A largely apolar site poses a problem of fit: a binder must cover exposed hydrocarbon without crowding it, while leaving its own polar groups with partners or water. Here that surface belongs to a PPE domain-containing protein from Mycobacterium haemophilum, and the binder is a 66-residue minibinder of two helices joined by a loop. All structures and binding effects below come from computer prediction, not from experiments.

Target: MQDSAAEWRALSQCLIEAARIIARVLAKLEVGWQGEAAQRLVTTVKPFMRWLSRASGIANDTADRILTVKAAYETALNAMTPLHELQRLANEKAKLVGDNFGGINAAAIAENETTYQGHKIKNGTARLDYVRTARETTEQAYLFPDAPTIISYIRRY

Starting binder: MSDEDKDDLIDKAFDLLIKAFDKIQKWIKRVIKGKDPKDSMVKVFSVLKKLDSNADDFEDEFEDDD

A model of the two together, with the target as the first chain:
């Protein structure tokens, strides 16, 4: 999960750098330009520069969403009672039941069961909160727009 | 510099820009599909280096010739 977010972040940074290189190229070509062909180049490239900016933003937002889901998972895991603690409670109950002469352990058994059910409810709530967050975050992700079309006829003039 | 020479440099810049944007779009599509983007990135920046070099050649014709 962390690797996937880093991949989207790297794409965002590389799109920014590509945009910088293209802007530098346009600046170099503008040094001696005063013709109609120069204006067509600038006009044609401008929508692609806007598209690069949008794509970089979407890639960065996607990385943020991956990290949001990862943080929600870690929050849920930290809120949950680990399996070995649940197992310890089950083993303790078995011992109390086995040693329950004349019902001497009735109160301890009830307390153990209350504790166990409290952990089960807490764990279920944590899992549900994670699932809800992951679903909502993923469903709100932006789609990448199609790149503008370059028409070769512009080059002919 | 003649108008024909300027038009040739501009046409070369257009061709390289078209290639760069095509490769960038393909790169984004590979990342969306969860594929390794490293090869696509190398191809994009190779084209951008050629574009930058072509622009340097254009700039040099304006700076140093009398």

Each mutant changes binder residues in the template, the best design so far, and replaces it only by improving on it.

## Mutant 1: Phe58→Tyr

Phe58→Tyr is predicted to be harmless. On helix 2, phenylalanine touches target Leu29 and Trp33, while tyrosine keeps only Leu29. Binder Ile10 also loses Trp33. The template stays.

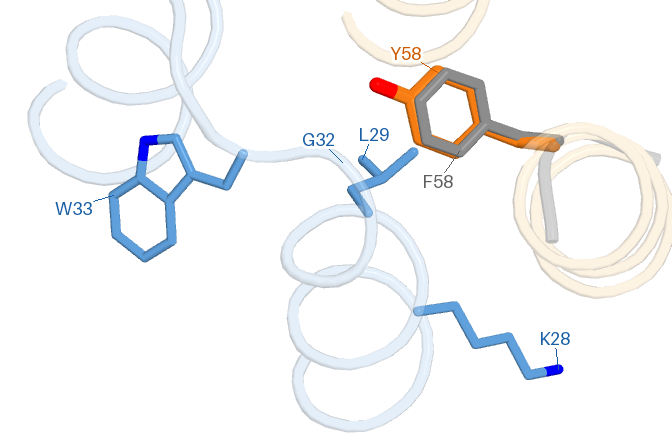
Phe58→Tyr near target Leu29 and Trp33, with the old side chain gray, the new one orange and target residues blue. The close-ups each come from a single predicted structure, whose polar contacts are dashed; only those that persist from model to model count as bonds in the text.

## Mutant 2: Phe14→Tyr

Phe14→Tyr is computed to be neutral and is not kept. This helix 1 ring retains target Leu41 but loses Thr44, suggesting that an added hydroxyl fits without contributing.

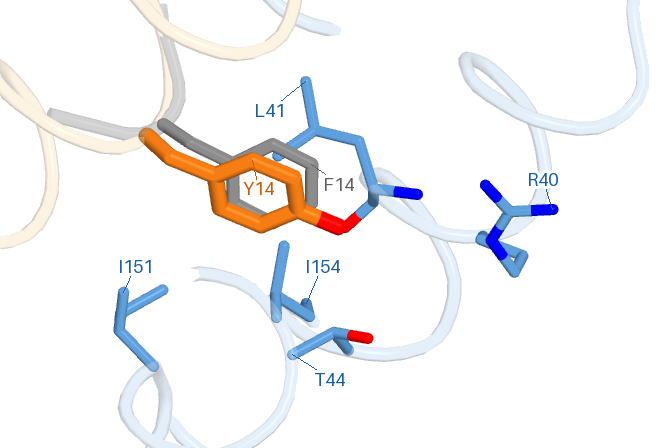
Phe14→Tyr beside target Arg40, Leu41 and Thr44.

## Mutant 3: Ala55→Arg

Ala55→Arg is predicted to be harmful, and the mutant cannot be placed reliably. Alanine on helix 2 lies against target Val25 and Lys28. Arginine probably crowds them and brings positive charge near the lysine.

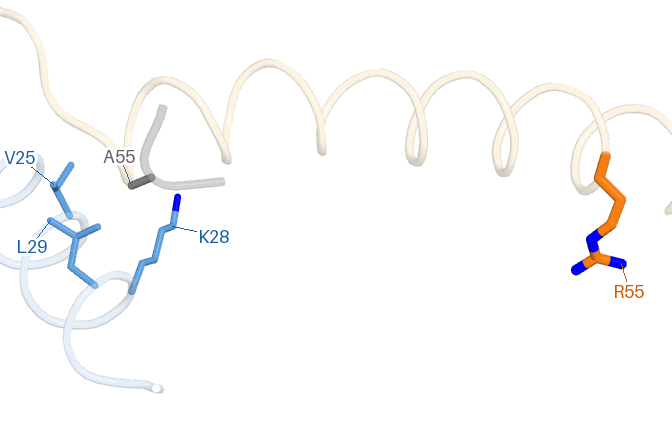
Ala55→Arg, overlaid on the template's pose, with target Val25, Lys28 and Leu29.

## Mutant 4: Trp27→Tyr

The computed effect of Trp27→Tyr is unfavorable, leaving the binding position uncertain. Tryptophan on helix 1 covers target Leu11 and Cys14, which a smaller ring with a polar tip may shield less well.

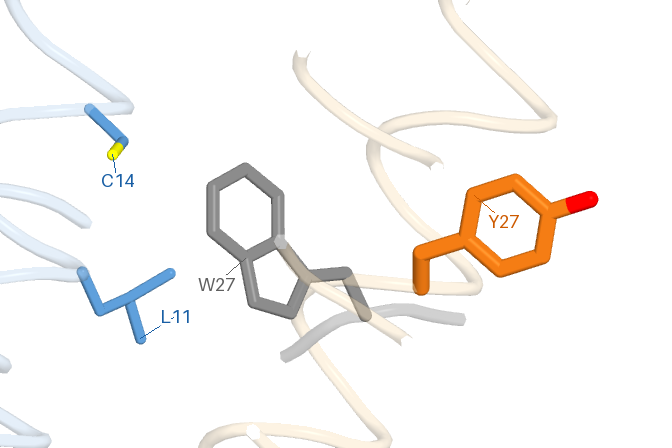
Trp27→Tyr on the template's pose, beside target Leu11 and Cys14.

## Mutant 5: Leu17→Asp

Leu17→Asp is predicted to be harmful, with no dependable complex emerging. Leucine on helix 1 meets target Ile22 and Leu41. A carboxylate there would presumably shed water without finding a polar partner.

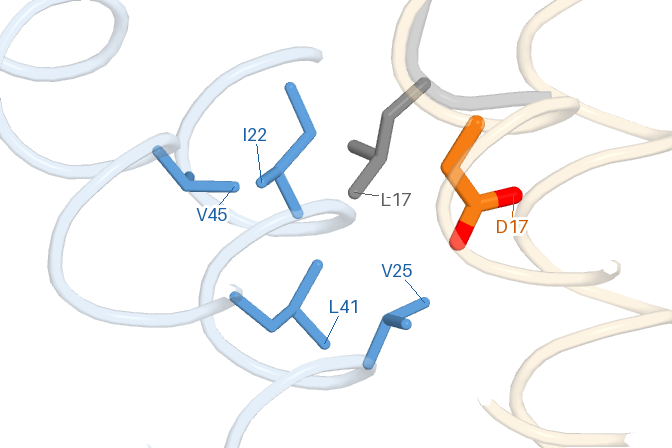
Leu17→Asp, superimposed on the template's pose, among target Ile22, Val25, Leu41 and Val45.

## Mutant 6: Phe21→Ser

Phe21→Ser is predicted to be helpful and enters the template. On helix 1, phenylalanine touches target Ile22, Phe48 and Leu52; serine keeps only Phe48. Binder Leu17 shifts from target Ile22 to Phe48, while binder Lys6 and Ile10 gain target Trp33 and Ala38, respectively. Removing the ring may let the helix settle more comfortably.

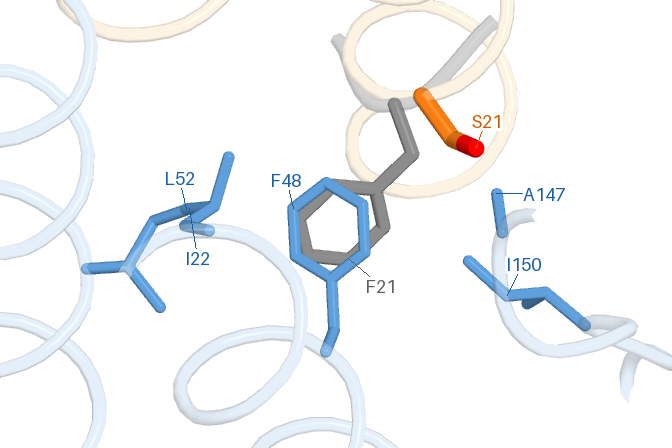
Phe21→Ser facing target Ile22, Phe48 and Leu52.

## Mutant 7: Leu48→Tyr and Leu51→Tyr

Together, Leu48→Tyr and Leu51→Tyr are computed to be strongly unfavorable, and no trustworthy arrangement results. On helix 2, Leu48 fits against target Ala18, Ile21 and Ile22, and Leu51 against Val25. The rings may be too bulky, though neither can be blamed individually.

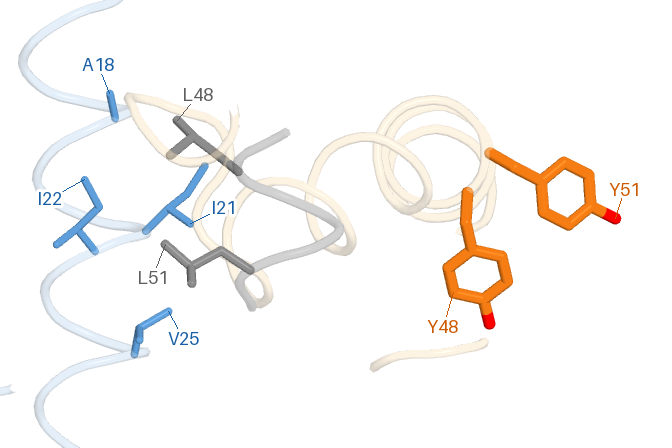
Leu48→Tyr and Leu51→Tyr, laid onto the template's pose, with target Ala18, Ile21, Ile22 and Val25.

## Mutant 8: Leu48→Val

Alone, Leu48→Val is predicted to be harmless. The shorter valine keeps target Ala18 and Ile21 but misses Ile22. A compact apolar group apparently suffices, but the template retains leucine.

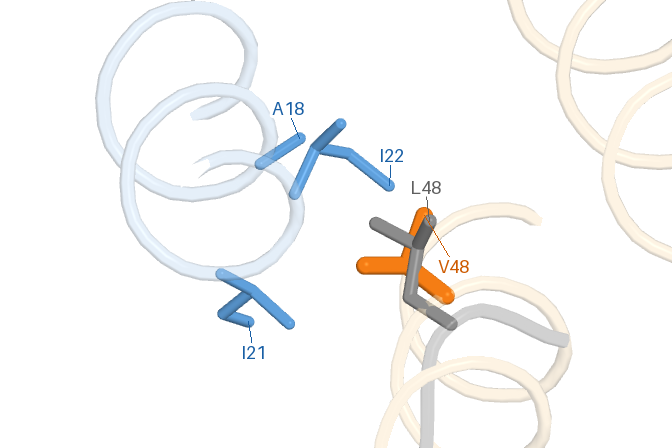
Leu48→Val against target Ala18, Ile21 and Ile22.

## Mutant 9: Asp7→Phe

Asp7→Phe is computed to make little difference and is dropped. Early in helix 1, aspartate only grazes target Ala37 and Ile154. Phenylalanine rests on Ala37, perhaps too peripheral a contact to matter.

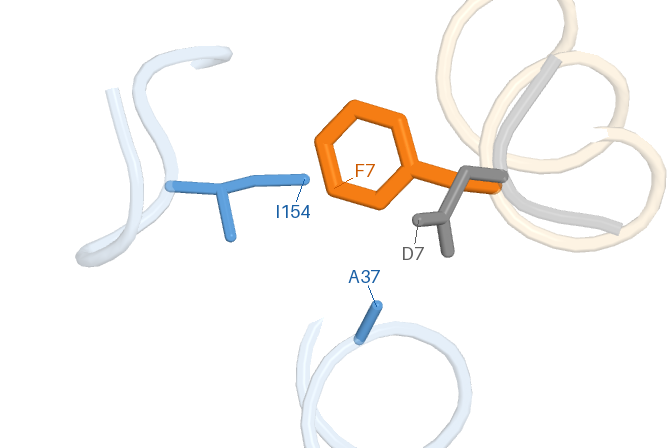
Asp7→Phe near target Ala37 and Ile154.

## Mutant 10: Ile28→Glu

Ile28→Glu is predicted to be very harmful, leaving the binder's placement in doubt. Isoleucine on helix 1 nestles among target Leu11, Trp51 and Phe144. Burying charge in this hydrophobic cluster is the likely cost.

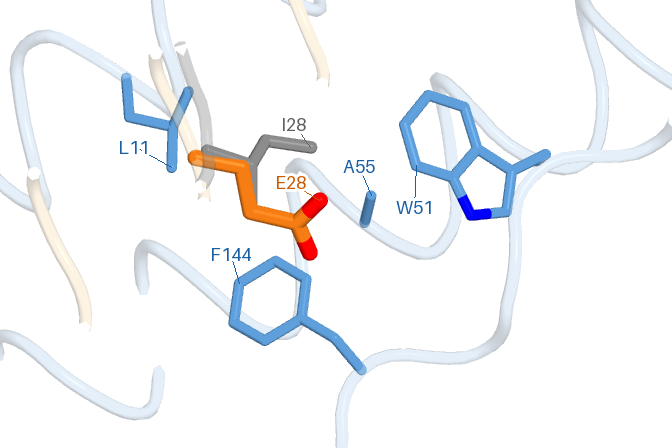
Ile28→Glu amid target Leu11, Trp51 and Phe144.

## Mutant 11: Pro37→Ser

Pro37→Ser is computed to be favorable and is carried forward. In the binder's loop, proline leans on target Glu7 but cannot donate a hydrogen bond. Serine forms one with that glutamate, which plausibly explains the gain.

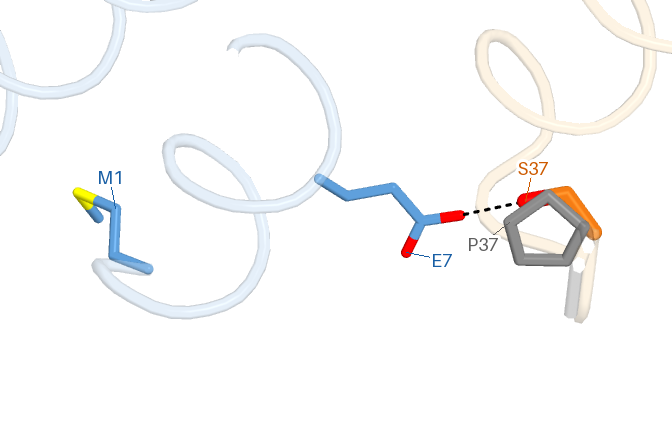
Pro37→Ser beside target Met1 and Glu7.

## Mutant 12: Phe14→Asp

For Phe14→Asp, the predicted effect is harmful. In the current template, the ring spans target Arg40, Leu41, Thr44, Ile150, Ser152 and Tyr153. Aspartate retains only Leu41, and binder Leu17 rearranges its contacts. Since tyrosine is tolerated, lost ring coverage and added charge are likely causes.

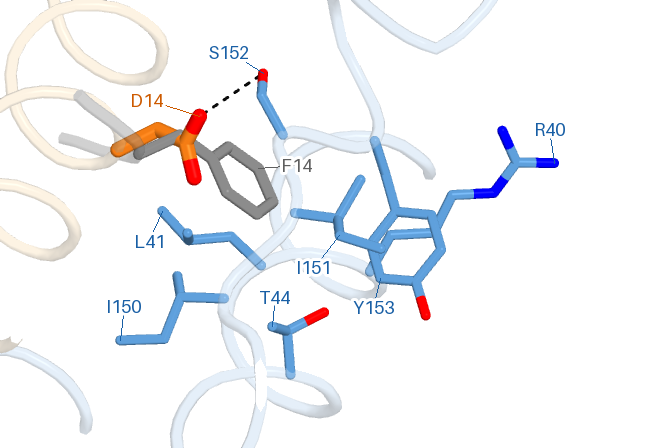
Phe14→Asp with target Arg40, Leu41, Thr44, Ile150, Ser152 and Tyr153.

## Mutant 13: Ala55→Gly

Ala55→Gly is predicted to be harmless, and the template stands. Without the methyl group, contact with target Val25 and Lys28 becomes faint, while binder Phe58 picks up Val25. Read alongside the arginine mutant, this suggests that smallness matters more here than contact.

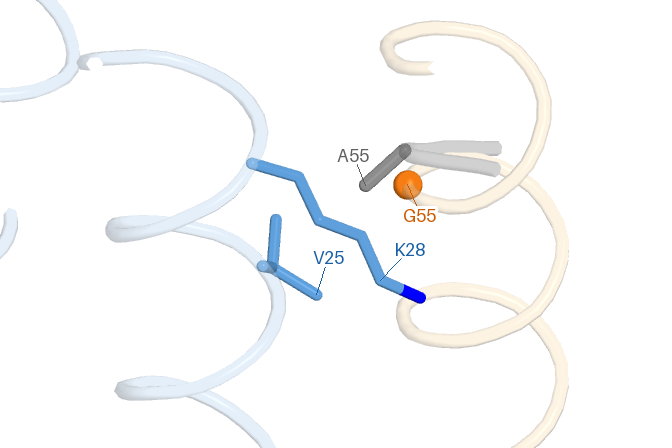
Ala55→Gly opposite target Val25 and Lys28.

## Mutant 14: Phe14→Leu and Leu48→Met

The pair Phe14→Leu and Leu48→Met is computed to be unfavorable. Of the ring's target partners, leucine keeps just Leu41 and Thr44. Methionine holds target Ala18 but trades Ile21 and Ile22 for Cys14. Poorer packing at either position could be responsible.

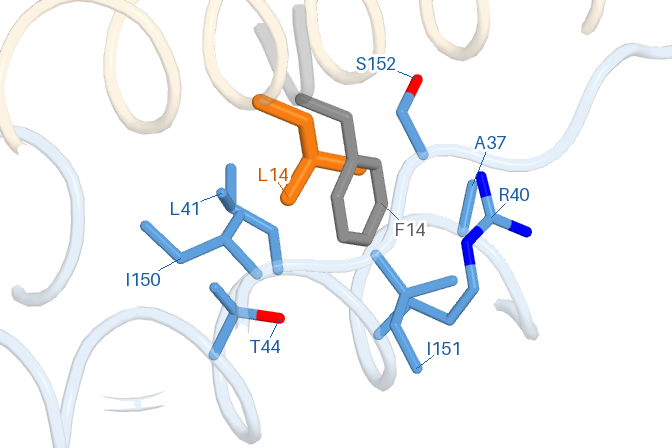
Phe14→Leu near target Leu41, Thr44, Ile150 and Ser152.

## Mutant 15: Asp7→Pro and Val31→Ile

Combining Asp7→Pro with Val31→Ile is predicted to be harmless, and neither is retained. Proline gives up aspartate's marginal contact with target Ala37 and Arg155. Late in helix 1, isoleucine meets target Glu7, Trp8 and Leu11 just as valine does, consistent with a conservative change.

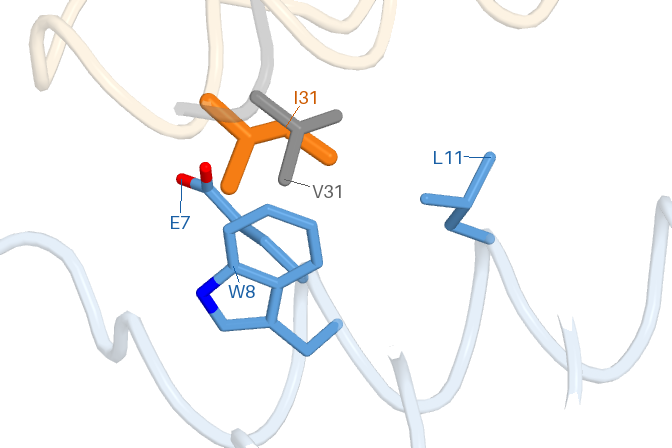
Val31→Ile against target Glu7, Trp8 and Leu11.

## Mutant 16: Ile18→Gln and Phe58→Tyr

Ile18→Gln with Phe58→Tyr is predicted to be helpful, and both join the template. On helix 1, glutamine keeps isoleucine's contact with target Ile150 but loses Ser152. Where Phe58 touches target Trp33, tyrosine instead meets Leu29 and Gly32 and hydrogen-bonds to the Gly32 backbone. Binder Glu59 also gains target Val31. The new bond may contribute, but tyrosine alone is computed to be neutral in the starting design, so credit cannot be assigned.

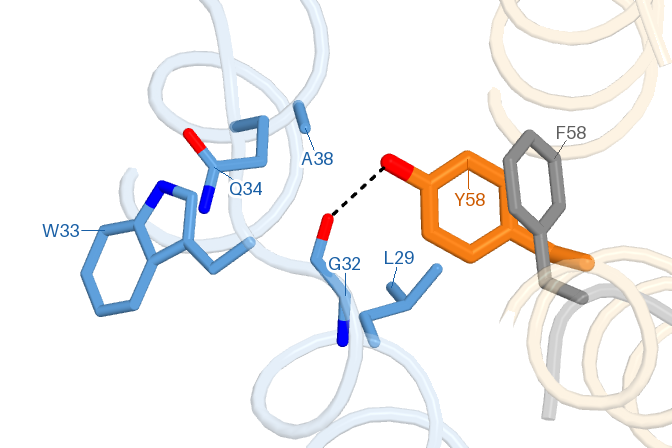
Phe58→Tyr with target Leu29, Gly32 and Trp33.

## Mutant 17: Gly34→Lys

Gly34→Lys is computed to be unfavorable. This loop glycine has no lasting target contact, and lysine merely brushes target Ser4. Binder Ile28 and Met41 lose target Leu11 and Cys14, respectively, although other contacts form. The loop may need glycine's backbone freedom, but the contacts do not settle this.

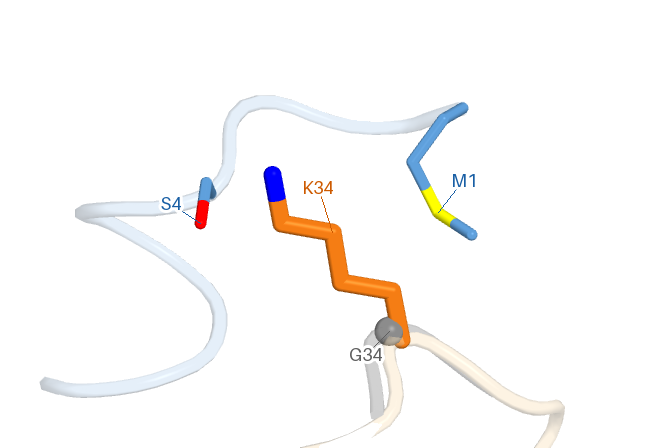
Gly34→Lys near target Met1 and Ser4.

## What the target asks of a binder

The best design is mutant 16, which carries Ile18→Gln, Phe21→Ser, Pro37→Ser and Phe58→Tyr. It is predicted to bind far better than the start, with a confidently modelled interface.

Final binder: MSDEDKDDLIDKAFDLLQKASDKIQKWIKRVIKGKDSKDSMVKVFSVLKKLDSNADDYEDEFEDDD

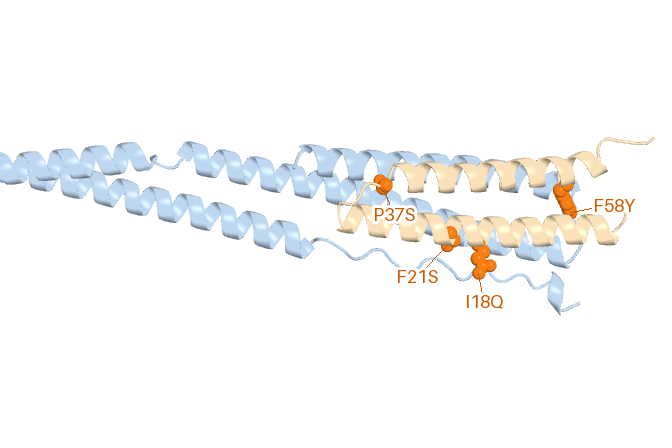
The final complex, with the target pale blue, the binder pale orange and side chains that differ from the start as orange spheres.

On binder helix 1, the predictions favor an aromatic ring at 14 over target Leu41 and Thr44, an apolar chain at 17 near Phe48 and Ile150, tryptophan at 27 over Leu11 and Cys14, and an apolar chain at 28 among Leu11, Trp51 and Phe144. Position 21 does better with small serine than with phenylalanine. On helix 2, they favor compact aliphatic residues at 48 and 51, facing target Ala18, Ile21 and Val25, and a very small residue at 55.

Polar groups are favored where they find partners: binder Ser37 with target Glu7 and, tested together with Gln18, binder Tyr58 with the target's Gly32 backbone. The modelled salt bridges from binder Asp11 to target Arg155, Asp52 to Arg24 and Lys28, and Asp56 to Lys28 follow this pattern, though no mutant tests them.

The predictions argue against acidic side chains at binder positions 14, 17 and 28, tyrosine at 27, paired tyrosines at 48 and 51, arginine at 55, and lysine in place of the loop's Gly34.